The target is an inner membrane protein from bacteria, and the chain shown may be one domain of it.

Target sequence, numbered sequentially: MSETQNTSPYKGSGQLTREQFLFYEMRTTAKLMVEGLDDGEVTKRIVEDNLFQYPTEKSLASISKACIARLYALGDRDLMTAITTQPMDTAKQICLYAMMKRYRLVWDFMLTVIGEKYRLQEFSFGKKDINIFFMQIQEQDDFVSAWSDSTIKKIRQVLIKILVENGYLDHIKSEHLNPVLLSSVLENGIRNNNDERVLPAFNCFM

Starting nanobody (VHH), also numbered sequentially: QVQLQESGGGLVQAGGSLRLSCAASGSDLRLAEMGWYRQAPGKQREFVAISLLFFKAYAGSVKGRFTISRDNAKNTVYLQMNSLEPEDTAVYYCNVGDNTKQYWGQGTQVTVSA

Here is the predicted structure of the unmutated complex.
């Protein structure tokens, strides 16, 4: 008896309902890791000093672990340092790339919806595009097919917020996809990771 | 664990065509990314084409000449290369993976003579 949860590439992407873009948290966590603290020391510092300004230690520890996992998925010390040193727009792009490396759903969305829109030079964007995206995944994957309507709705909201925070949309109701400009810092990191396949998600086709 | 076997490389004159195949063995790959990369002598490996769900993308240098396709029943990805030019000469690598990991074939040589 196959356990669909164990074989789905989207296992863990349901956590997007709680593990959203987290830019401030990512930059804070990256600073501690660049200072040389190990995972346990990073989480301890965040919890003891309440560096995210959350009401509970459980939330602090949980989001600290999510940020650490994203920074490991990034797999590039120079890019991690760049999160702490670069201007906000560049640092956010690096955080988006880390998020794509961490959550298969974000990877697929940014390529098959956003990257496809850029490839076709189609700059209309709306709820229909996200609905089609989920429909295609649910047809192929029992784990995502089992998600409640409220989970789908929440994750759709998270995906839209990611797009707004990274300048793809001007606001949550925008129906126009902005042609973003990929930072050379991130482009170099993507090529160093042999991840050039991701470039369409950043409006870069060579 | 995924194992990849490329075939279909060879020598062809400019303007000709070749079809590359890559058979993947392993688990169900319907949701996997499948693609092609190439490396010419003295150059870095470069992206050629990718297939993911309904999405297909191509490097600008091959757009309109190359077509990626896949047969999920056979776990096989294809690259149809038409209107070949000498600058297409390279070792072509099959790639299967996801956002966290990629598996690579050993490569197949494509040589396009003038």
């Amino acid at each position: 008896m196959s356990e669909t949860q164990n074989t789905s590439p989207y296992k863990g992407s349901g956590q997007l309902t709680r593990e959203q873009f987290l830019f401030y948290e990512m930059r804070t966590t990256a600073k501690l890791m660049v200072e040389g603290l190990d995972d346990g020391e990073v989480t301890k510092r965040i919890v003891e000093d309440n560096l995210f300004q959350y009401p509970t230690e459980k939330s602090l520890a949980s989001i600290s672990k999510a940020c650490i996992a994203r920074l490991y998925a990034l797999g590039d010390r120079d890019l991690m340092t760049a999160i702490t040193t670069q201007p906000m727009d560049t640092a956010k792009q690096i955080c988006l790339y880390a998020m794509m490396k961490r959550y298969r759903l974000v990877w697929d969305f940014m390529l098959t919806v956003i990257g496809e829109k850029y490839r076709l030079q189609e700059f209309s964007f709306g709820k229909k595009d996200i609905n089609i995206f989920f429909m295609q995944i649910q047809e192929q994957d029992d784990f995502v097919s089992a998600w409640s309507d409220s989970t789908i709705k929440k994750i759709r909201q998270v995906l839209i917020k990611i797009l707004v925070e990274n300048g793809y949309l001007d606001h949550i109701k925008s129906e126009h996809l902005n042609p973003v400009l990929l930072s050379s810092v991130l482009e170099n990191g993507i090529r160093n990771n042999n991840d050039e396949r991701v470039l369409p998600a950043f409006n870069c086709f060579m | 664990q995924v194992q990849l076997q490329e075939s279909g490389g060879g020598l062809v004159q400019a303007g000709g065509s070749l079809r590359l195949s890559c058979a993947a063995s392993g688990s169900d790959l319907r949701l996997a990314e499948m693609g092609w990369y190439r490396q010419a002598p003295g150059k870095q490996r470069e992206f050629v084409a990718i297939s993911l769900l309904f999405f297909k993308a191509y490097a600008g240098s091959v757009k309109g000449r190359f077509t990626i396709s896949r047969d999920n029943a056979k776990n096989t990805v294809y690259l149809q290369m038409n209107s070949l030019e000498p600058e297409d000469t390279a070792v072509y690598y099959c790639n299967v993976g996801d956002n966290t990991k990629q598996y690579w074939g050993q490569g197949t040589q494509v040589t396009v003579s003038a």

All structures here are computed, and each effect on binding is a prediction too, drawn from how a structure prediction model scored the interface, not from a measurement.

## Variant 1: L52→Y + N99→R

L52, in CDR2, packs against the target's T112. N99, in CDR3, uses its side chain to hydrogen-bond the target's backbone at M100 and K101, and lies against K101, R104 and W107. The double mutant is far inferior by the score, and the parent stays the starting design. The model finds no reliable placement, so there are no new contacts to read. A likely factor is charge: arginine at 99 would bring a positive group towards the target's K101 and R104.

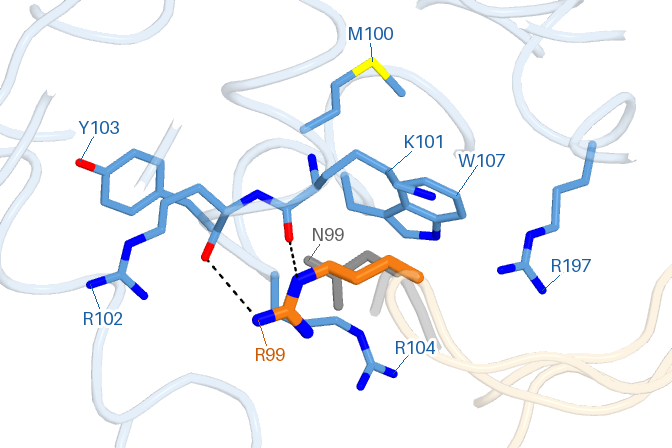
Close-up of N99→R, with the old side chain gray, the new one orange and target residues including M100, K101, R104 and W107 blue. In every panel, a dashed line is a polar contact in that particular model; the text counts only contacts that most of the models share.

## Variant 2: R30→N + F55→W

R30, in CDR1, grazes the target's Q140. F55, in CDR2, packs on L111, T112 and E116. By the score the pair is about level with the parent, which is kept. N30 has no lasting target contact, and W55 keeps only T112. Elsewhere, the binder's Y37 gains contacts with the target's E196 and R197, and Q44 with R191. Phenylalanine and tryptophan are both large and aromatic, which may be why so little changes.

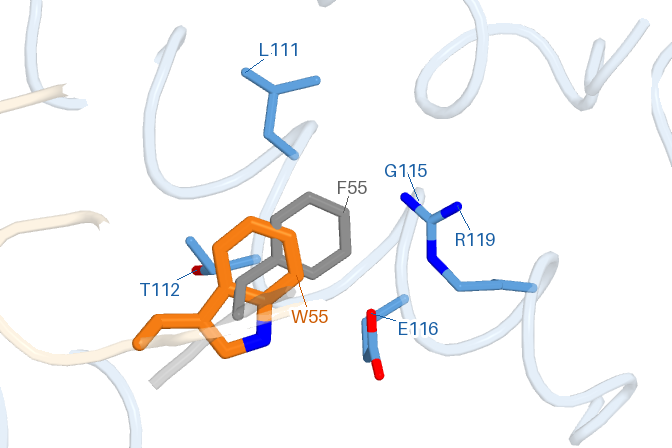
Close-up of F55→W beside the target's L111, T112, G115, E116 and R119.

## Variant 3: L53→W + Q102→E

L53, in CDR2, lightly touches the target's Y10, D108, T112 and I137. Q102, in CDR3, packs on R197. This combination is computed to be strongly unfavorable, and the parent is unchanged. Neither new side chain has a trustworthy position. Opposite charge alone might have suggested that E102 would suit the target's R197, so the result is not explained by the contacts, and the two mutations cannot be separated.

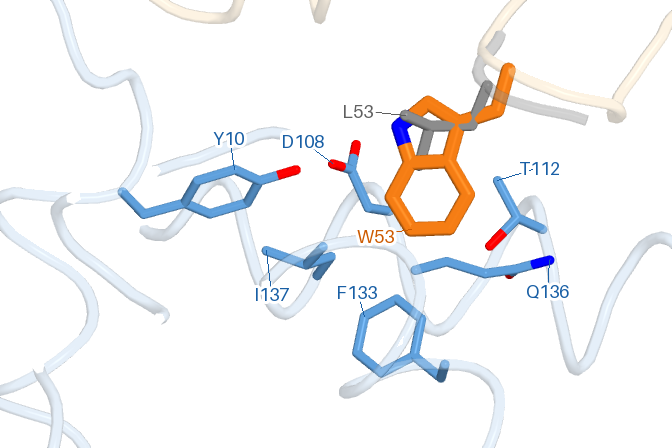
Close-up of L53→W with the target's Y10, D108, T112, F133, Q136 and I137.

## Variant 4: L52→D + A57→E

Both mutations put an acid into CDR2. L52 packs on the target's T112, while A57 only brushes R119. The variant scores far below the parent, which carries on. No dependable pose emerges. One plausible reason is that D52 would trade a hydrophobic side chain for a negative charge in the neighborhood of the target's own acid, D108.

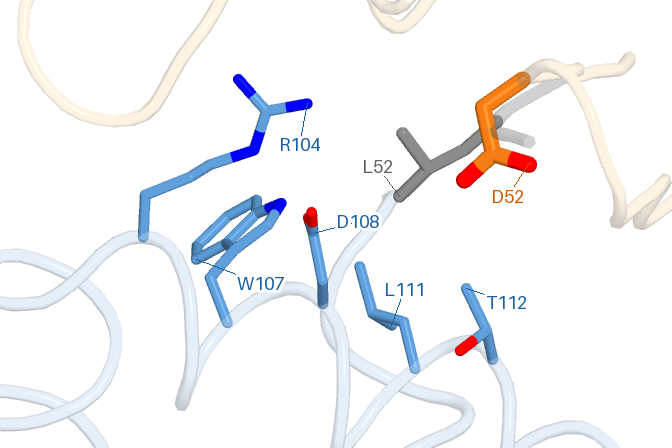
Close-up of L52→D, laid onto the parent's pose, with the target's R104, W107, D108, L111 and T112.

## Variant 5: L31→F + T100→S

L31, in CDR1, packs on the target's P9, Q140 and D141, and its backbone hydrogen-bonds R104. T100, in CDR3, just touches K101. Together the mutations are superior by the score, and this variant becomes the parent. F31 keeps P9 and the backbone bond to R104 but gives up Q140 and D141; S100 still only touches K101. Other binder residues gain packing: Y37 on M206, F47 on R119 and L53 on Q140, while L52 loses T112. An aromatic ring against the target's proline may help, though the pair is not separated.

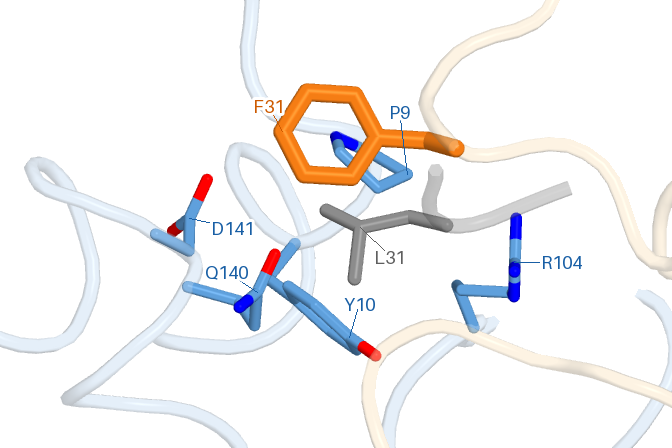
Close-up of L31→F with the target's P9, Y10, R104, Q140 and D141.

## Variant 6: F55→N + N99→L

In the parent, F55 packs on the target's T112 and E116. N99 makes side-chain hydrogen bonds to the backbone of M100 and K101, a further bond from its own backbone to K101, and packing on K101, R104 and W107. The double mutant is computed to be far less favorable, so the parent stands. N55 merely touches T112 and E116, and L99 keeps only R104. The binder's E33 also loses its packing on W107. Leucine's side chain cannot hydrogen-bond, which probably contributes.

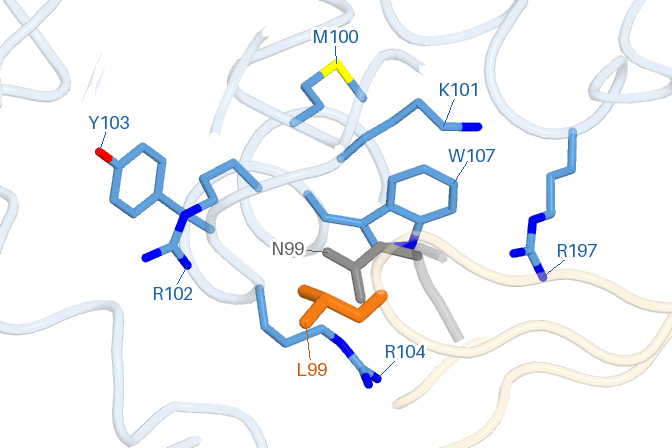
Close-up of N99→L with the target's M100, K101, R102, Y103, R104, W107 and R197.

## Variant 7: F55→Y + N99→Y

The same two positions change, this time both to tyrosine, with the same parent contacts at stake: F55 on the target's T112 and E116, and N99 on the M100 to W107 stretch. Again the variant is far inferior by the score, and the parent remains. The model gives no credible pose. Tyrosine is much larger than asparagine, so crowding at 99 is a reasonable guess, but the change at 55 may share the blame.

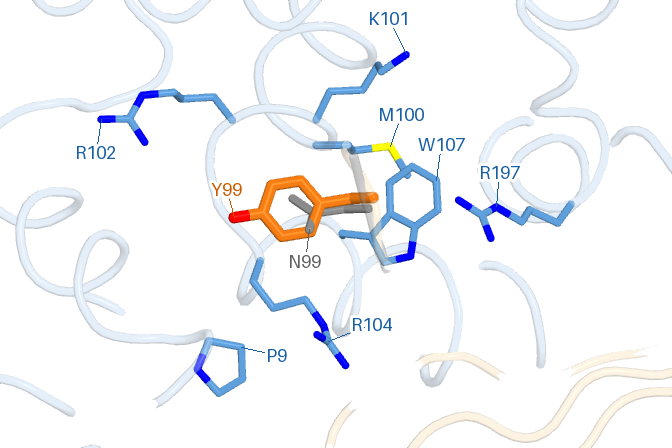
Close-up of N99→Y with the target's P9, M100, K101, R102, R104, W107 and R197.

## Variant 8: L53→I + N99→T

L53 packs on the target's Q140, and N99 holds the backbone of M100 and K101 as before. Although both replacements look mild, the variant falls far behind the parent, which is retained. I53 still packs on Q140. T99 keeps its packing and its side-chain bond to the backbone of K101, but loses the one to M100 and its own backbone's bond to K101. Those lost hydrogen bonds may matter more than the new contacts the binder makes elsewhere, such as F31 on the target's T7.

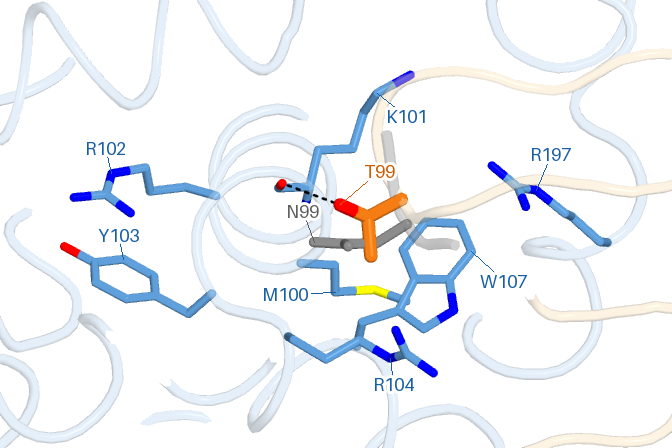
Close-up of N99→T with the target's M100, K101, R102, Y103, R104, W107 and R197.

## Variant 9: F31→L + N99→H

F31 packs on the target's P9 and bonds R104 through its backbone; N99 has the contacts already described. Leucine at 31 restores the starting residue. The result is inferior by the score, though not by as wide a margin as variant 8, and the parent is kept. The whole pose shifts. L31 reaches P9, Y10, Q140 and D141 and keeps its bond to R104. H99 still packs on K101, R104 and W107 but makes no hydrogen bonds, a likely cost.

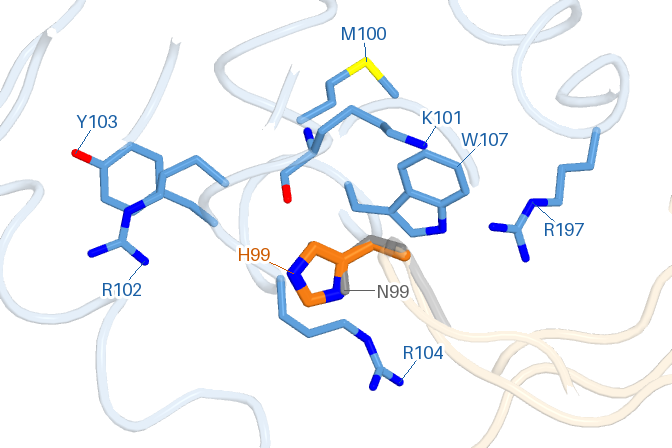
Close-up of N99→H with the target's M100, K101, R102, Y103, R104, W107 and R197.

## Variant 10: D98→N + N99→D

These neighbors in CDR3 swap identities. D98 hydrogen-bonds the target's R197 through its backbone, and N99 grips M100 and K101. The swap is computed to be heavily unfavorable; the parent does not change. No convincing pose is found. An acid at 99 would sit near the target's positive K101 and R104, so simple charge attraction does not predict this result, and the contacts offer no explanation.

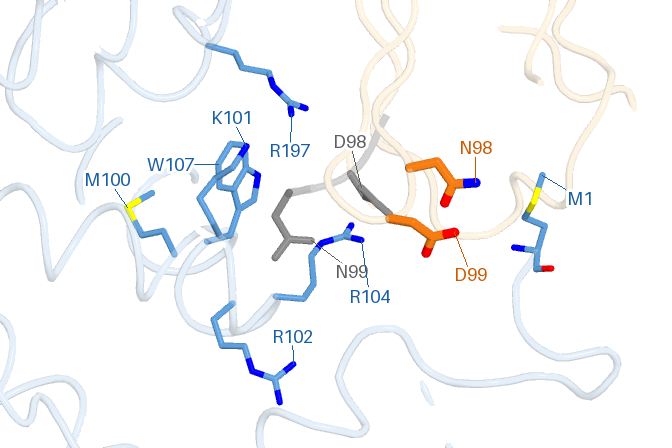
Close-up of D98→N + N99→D, laid onto the parent's pose, with target residues including M100, K101, R104, W107 and R197.

## Variant 11: D28→N + L52→F

D28, in CDR1, has no steady target contact, and L52 lightly touches the target's R104, D108 and T112. This variant scores better than the parent and replaces it. N28 just reaches E3, while F52 now packs on D108 and T112. The binder's W104 also gains a side-chain bond to the backbone of N194, though Y37 loses M206 and N99 loses its backbone bond to K101. The larger hydrophobic surface of phenylalanine is the likelier contributor, but the pair was tested together.

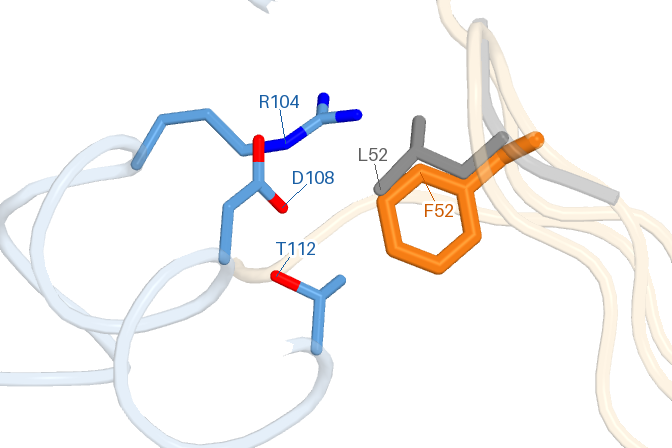
Close-up of L52→F with the target's R104, D108 and T112.

## Variant 12: F31→E + F55→S

Both mutations remove a phenylalanine: F31, which packs on the target's P9, and F55, which packs on T112 and E116. By the score the variant is far inferior, leaving the parent in place. Neither new residue can be placed with confidence. Losing two hydrophobic, aromatic side chains at once is a probable reason.

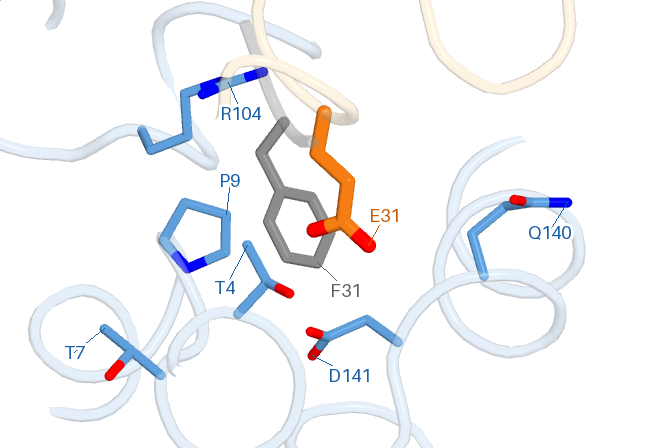
Close-up of F31→E, laid onto the parent's pose, with the target's T4, T7, P9, R104, Q140 and D141.

## Variant 13: F31→G + L53→F

F31 packs on the target's P9, and L53 on Q140. The outcome is a large loss by the score, and the parent holds. The binder takes up a different pose, in which G31 has no steady contact and F53 packs on the target's Y24. Glycine has no side chain to cover P9, which may help to loosen the original arrangement.

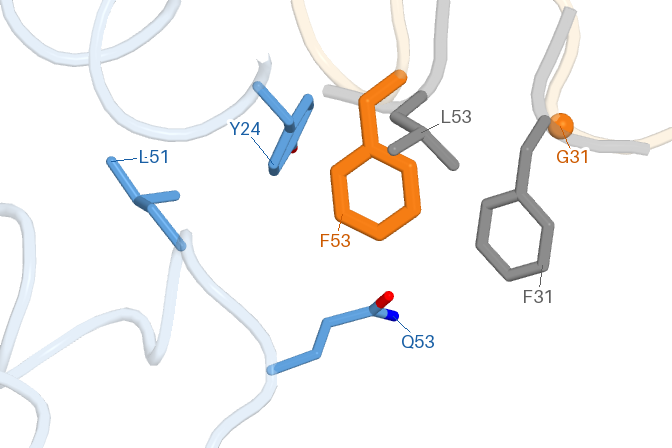
Close-up of F31→G + L53→F, with the old binder laid onto the new pose, near the target's Y24, L51 and Q53.

## Variant 14: N95→E + Q102→K

Both residues are in CDR3. N95 brushes the target's R197; Q102 packs on R197, hydrogen-bonds it, and also bonds the backbone of N194. The pair is computed to be less favorable than the parent, which stays. E95 does form a salt bridge with R197. K102 packs on N194, D195 and R197 and bonds the backbone of N193, but sits close to the like-charged K101. That repulsion may outweigh the new salt bridge.

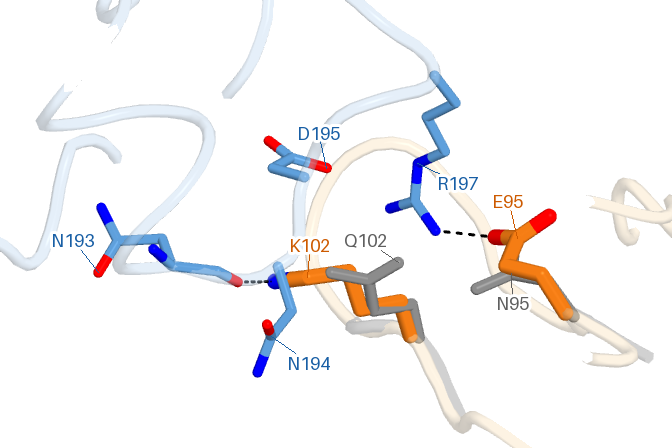
Close-up of N95→E + Q102→K with the target's N193, N194, D195 and R197.

## Variant 15: L53→D + S100→N

L53 packs on the target's Q140, and S100 lightly touches K101. This variant is much inferior by the score, and the parent continues. It has no reliable pose. Replacing a hydrophobic side chain with a charged one at 53 is a possible cause, though S100→N is not ruled out.

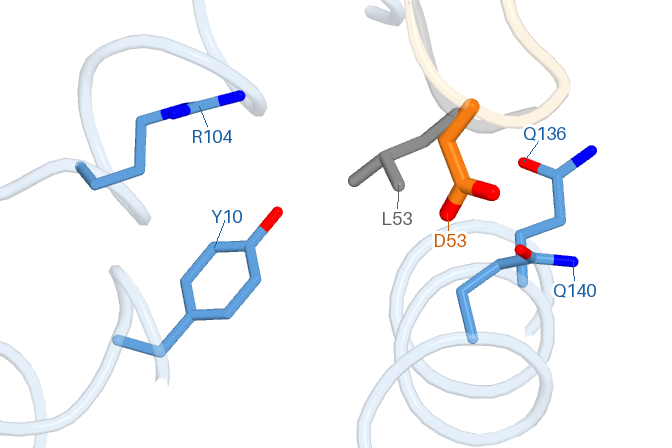
Close-up of L53→D, laid onto the parent's pose, with the target's Y10, R104, Q136 and Q140.

## Variant 16: F52→L + Y58→T

F52 packs on the target's D108 and T112; Y58, also in CDR2, just touches R119. Leucine at 52 is the earlier residue. The score is essentially unchanged, and the parent is kept. L52 touches D108 and T112 only lightly, T58 still grazes R119, and W104 gains packing on N194. Both residues at 52 are hydrophobic, which may be why the site tolerates the exchange.

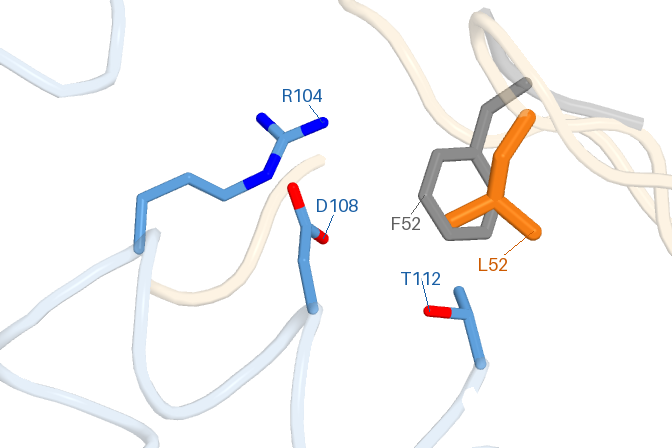
Close-up of F52→L with the target's R104, D108 and T112.

## Variant 17: F55→R + A57→L

F55 packs on the target's T112 and E116, while A57 brushes E116 and R119. The combination is superior by the score and becomes the new parent. R55 hydrogen-bonds the backbone of T112 and the side chain of Q136, and still packs on T112; L57 packs on E116. Elsewhere, F31 gains T7 and S8, and E33 gains R104, while L53 loses Q140. Arginine's polar, charged end can bond where phenylalanine could not, a likely benefit, though L57 may contribute as well.

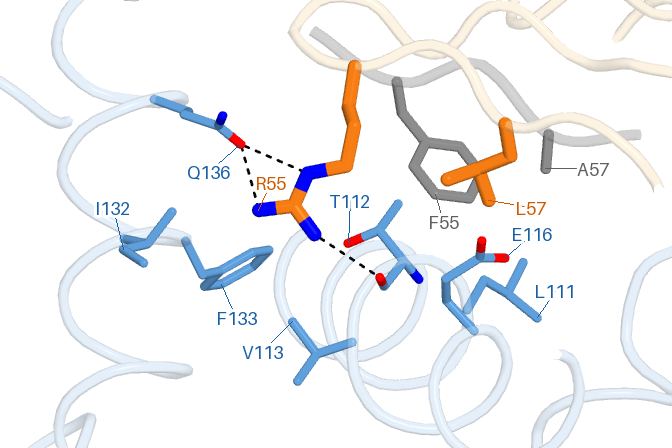
Close-up of F55→R + A57→L with the target's L111, T112, V113, E116, I132, F133 and Q136.

## Final design

Variant 17 is the overall best, and it scores far better than the starting design. It carries D28→N, L31→F, L52→F, F55→R, A57→L and T100→S.

Final sequence: QVQLQESGGGLVQAGGSLRLSCAASGSNLRFAEMGWYRQAPGKQREFVAISFLFRKLYAGSVKGRFTISRDNAKNTVYLQMNSLEPEDTAVYYCNVGDNSKQYWGQGTQVTVSA

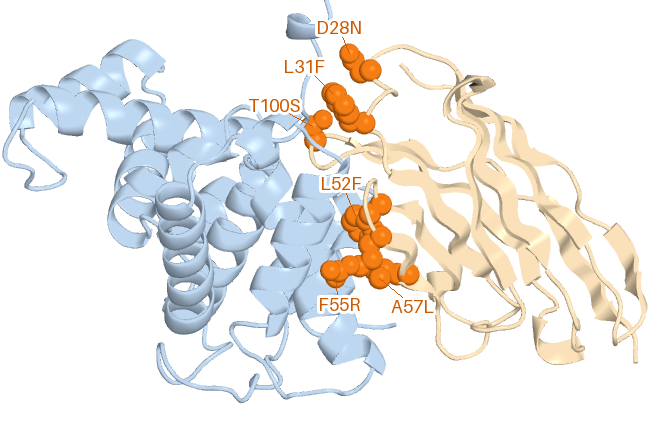
The whole final complex, with the target pale blue, the binder pale orange and the side chains that differ from the start shown as orange spheres.

## What this target wants from a binder

The predictions favor asparagine at 99, where a compact amide bonds the target's backbone at M100 and K101. Arginine, leucine, tyrosine, threonine, histidine and aspartate all scored worse there, though always alongside another mutation.

At 31, phenylalanine against the target's P9 is favored; leucine, glutamate and glycine appeared only in losing pairs once it was in place. Position 52 favors a hydrophobic side chain, with phenylalanine and leucine close to equal, and aspartate looks risky. Leucine at 53 is best left alone: tryptophan, isoleucine, phenylalanine and aspartate all came with large losses, none of them isolated.

At 55, arginine is the favored choice, paired with leucine at 57; tryptophan was neutral, while asparagine, tyrosine and serine sat in losing pairs. Neutral glutamine at 102 suits the target's R197 better than the charged replacements tried, again with partners involved.

E33 was never varied, but its predicted salt bridges to the target's R104 and R197 argue for keeping an acid there. F54, also untested, packs among D108, T112, F133, Q136 and I137, which suggests keeping it hydrophobic. Above all, avoid adding positive charge beside K101 or giving up the hydrogen bonds of N99.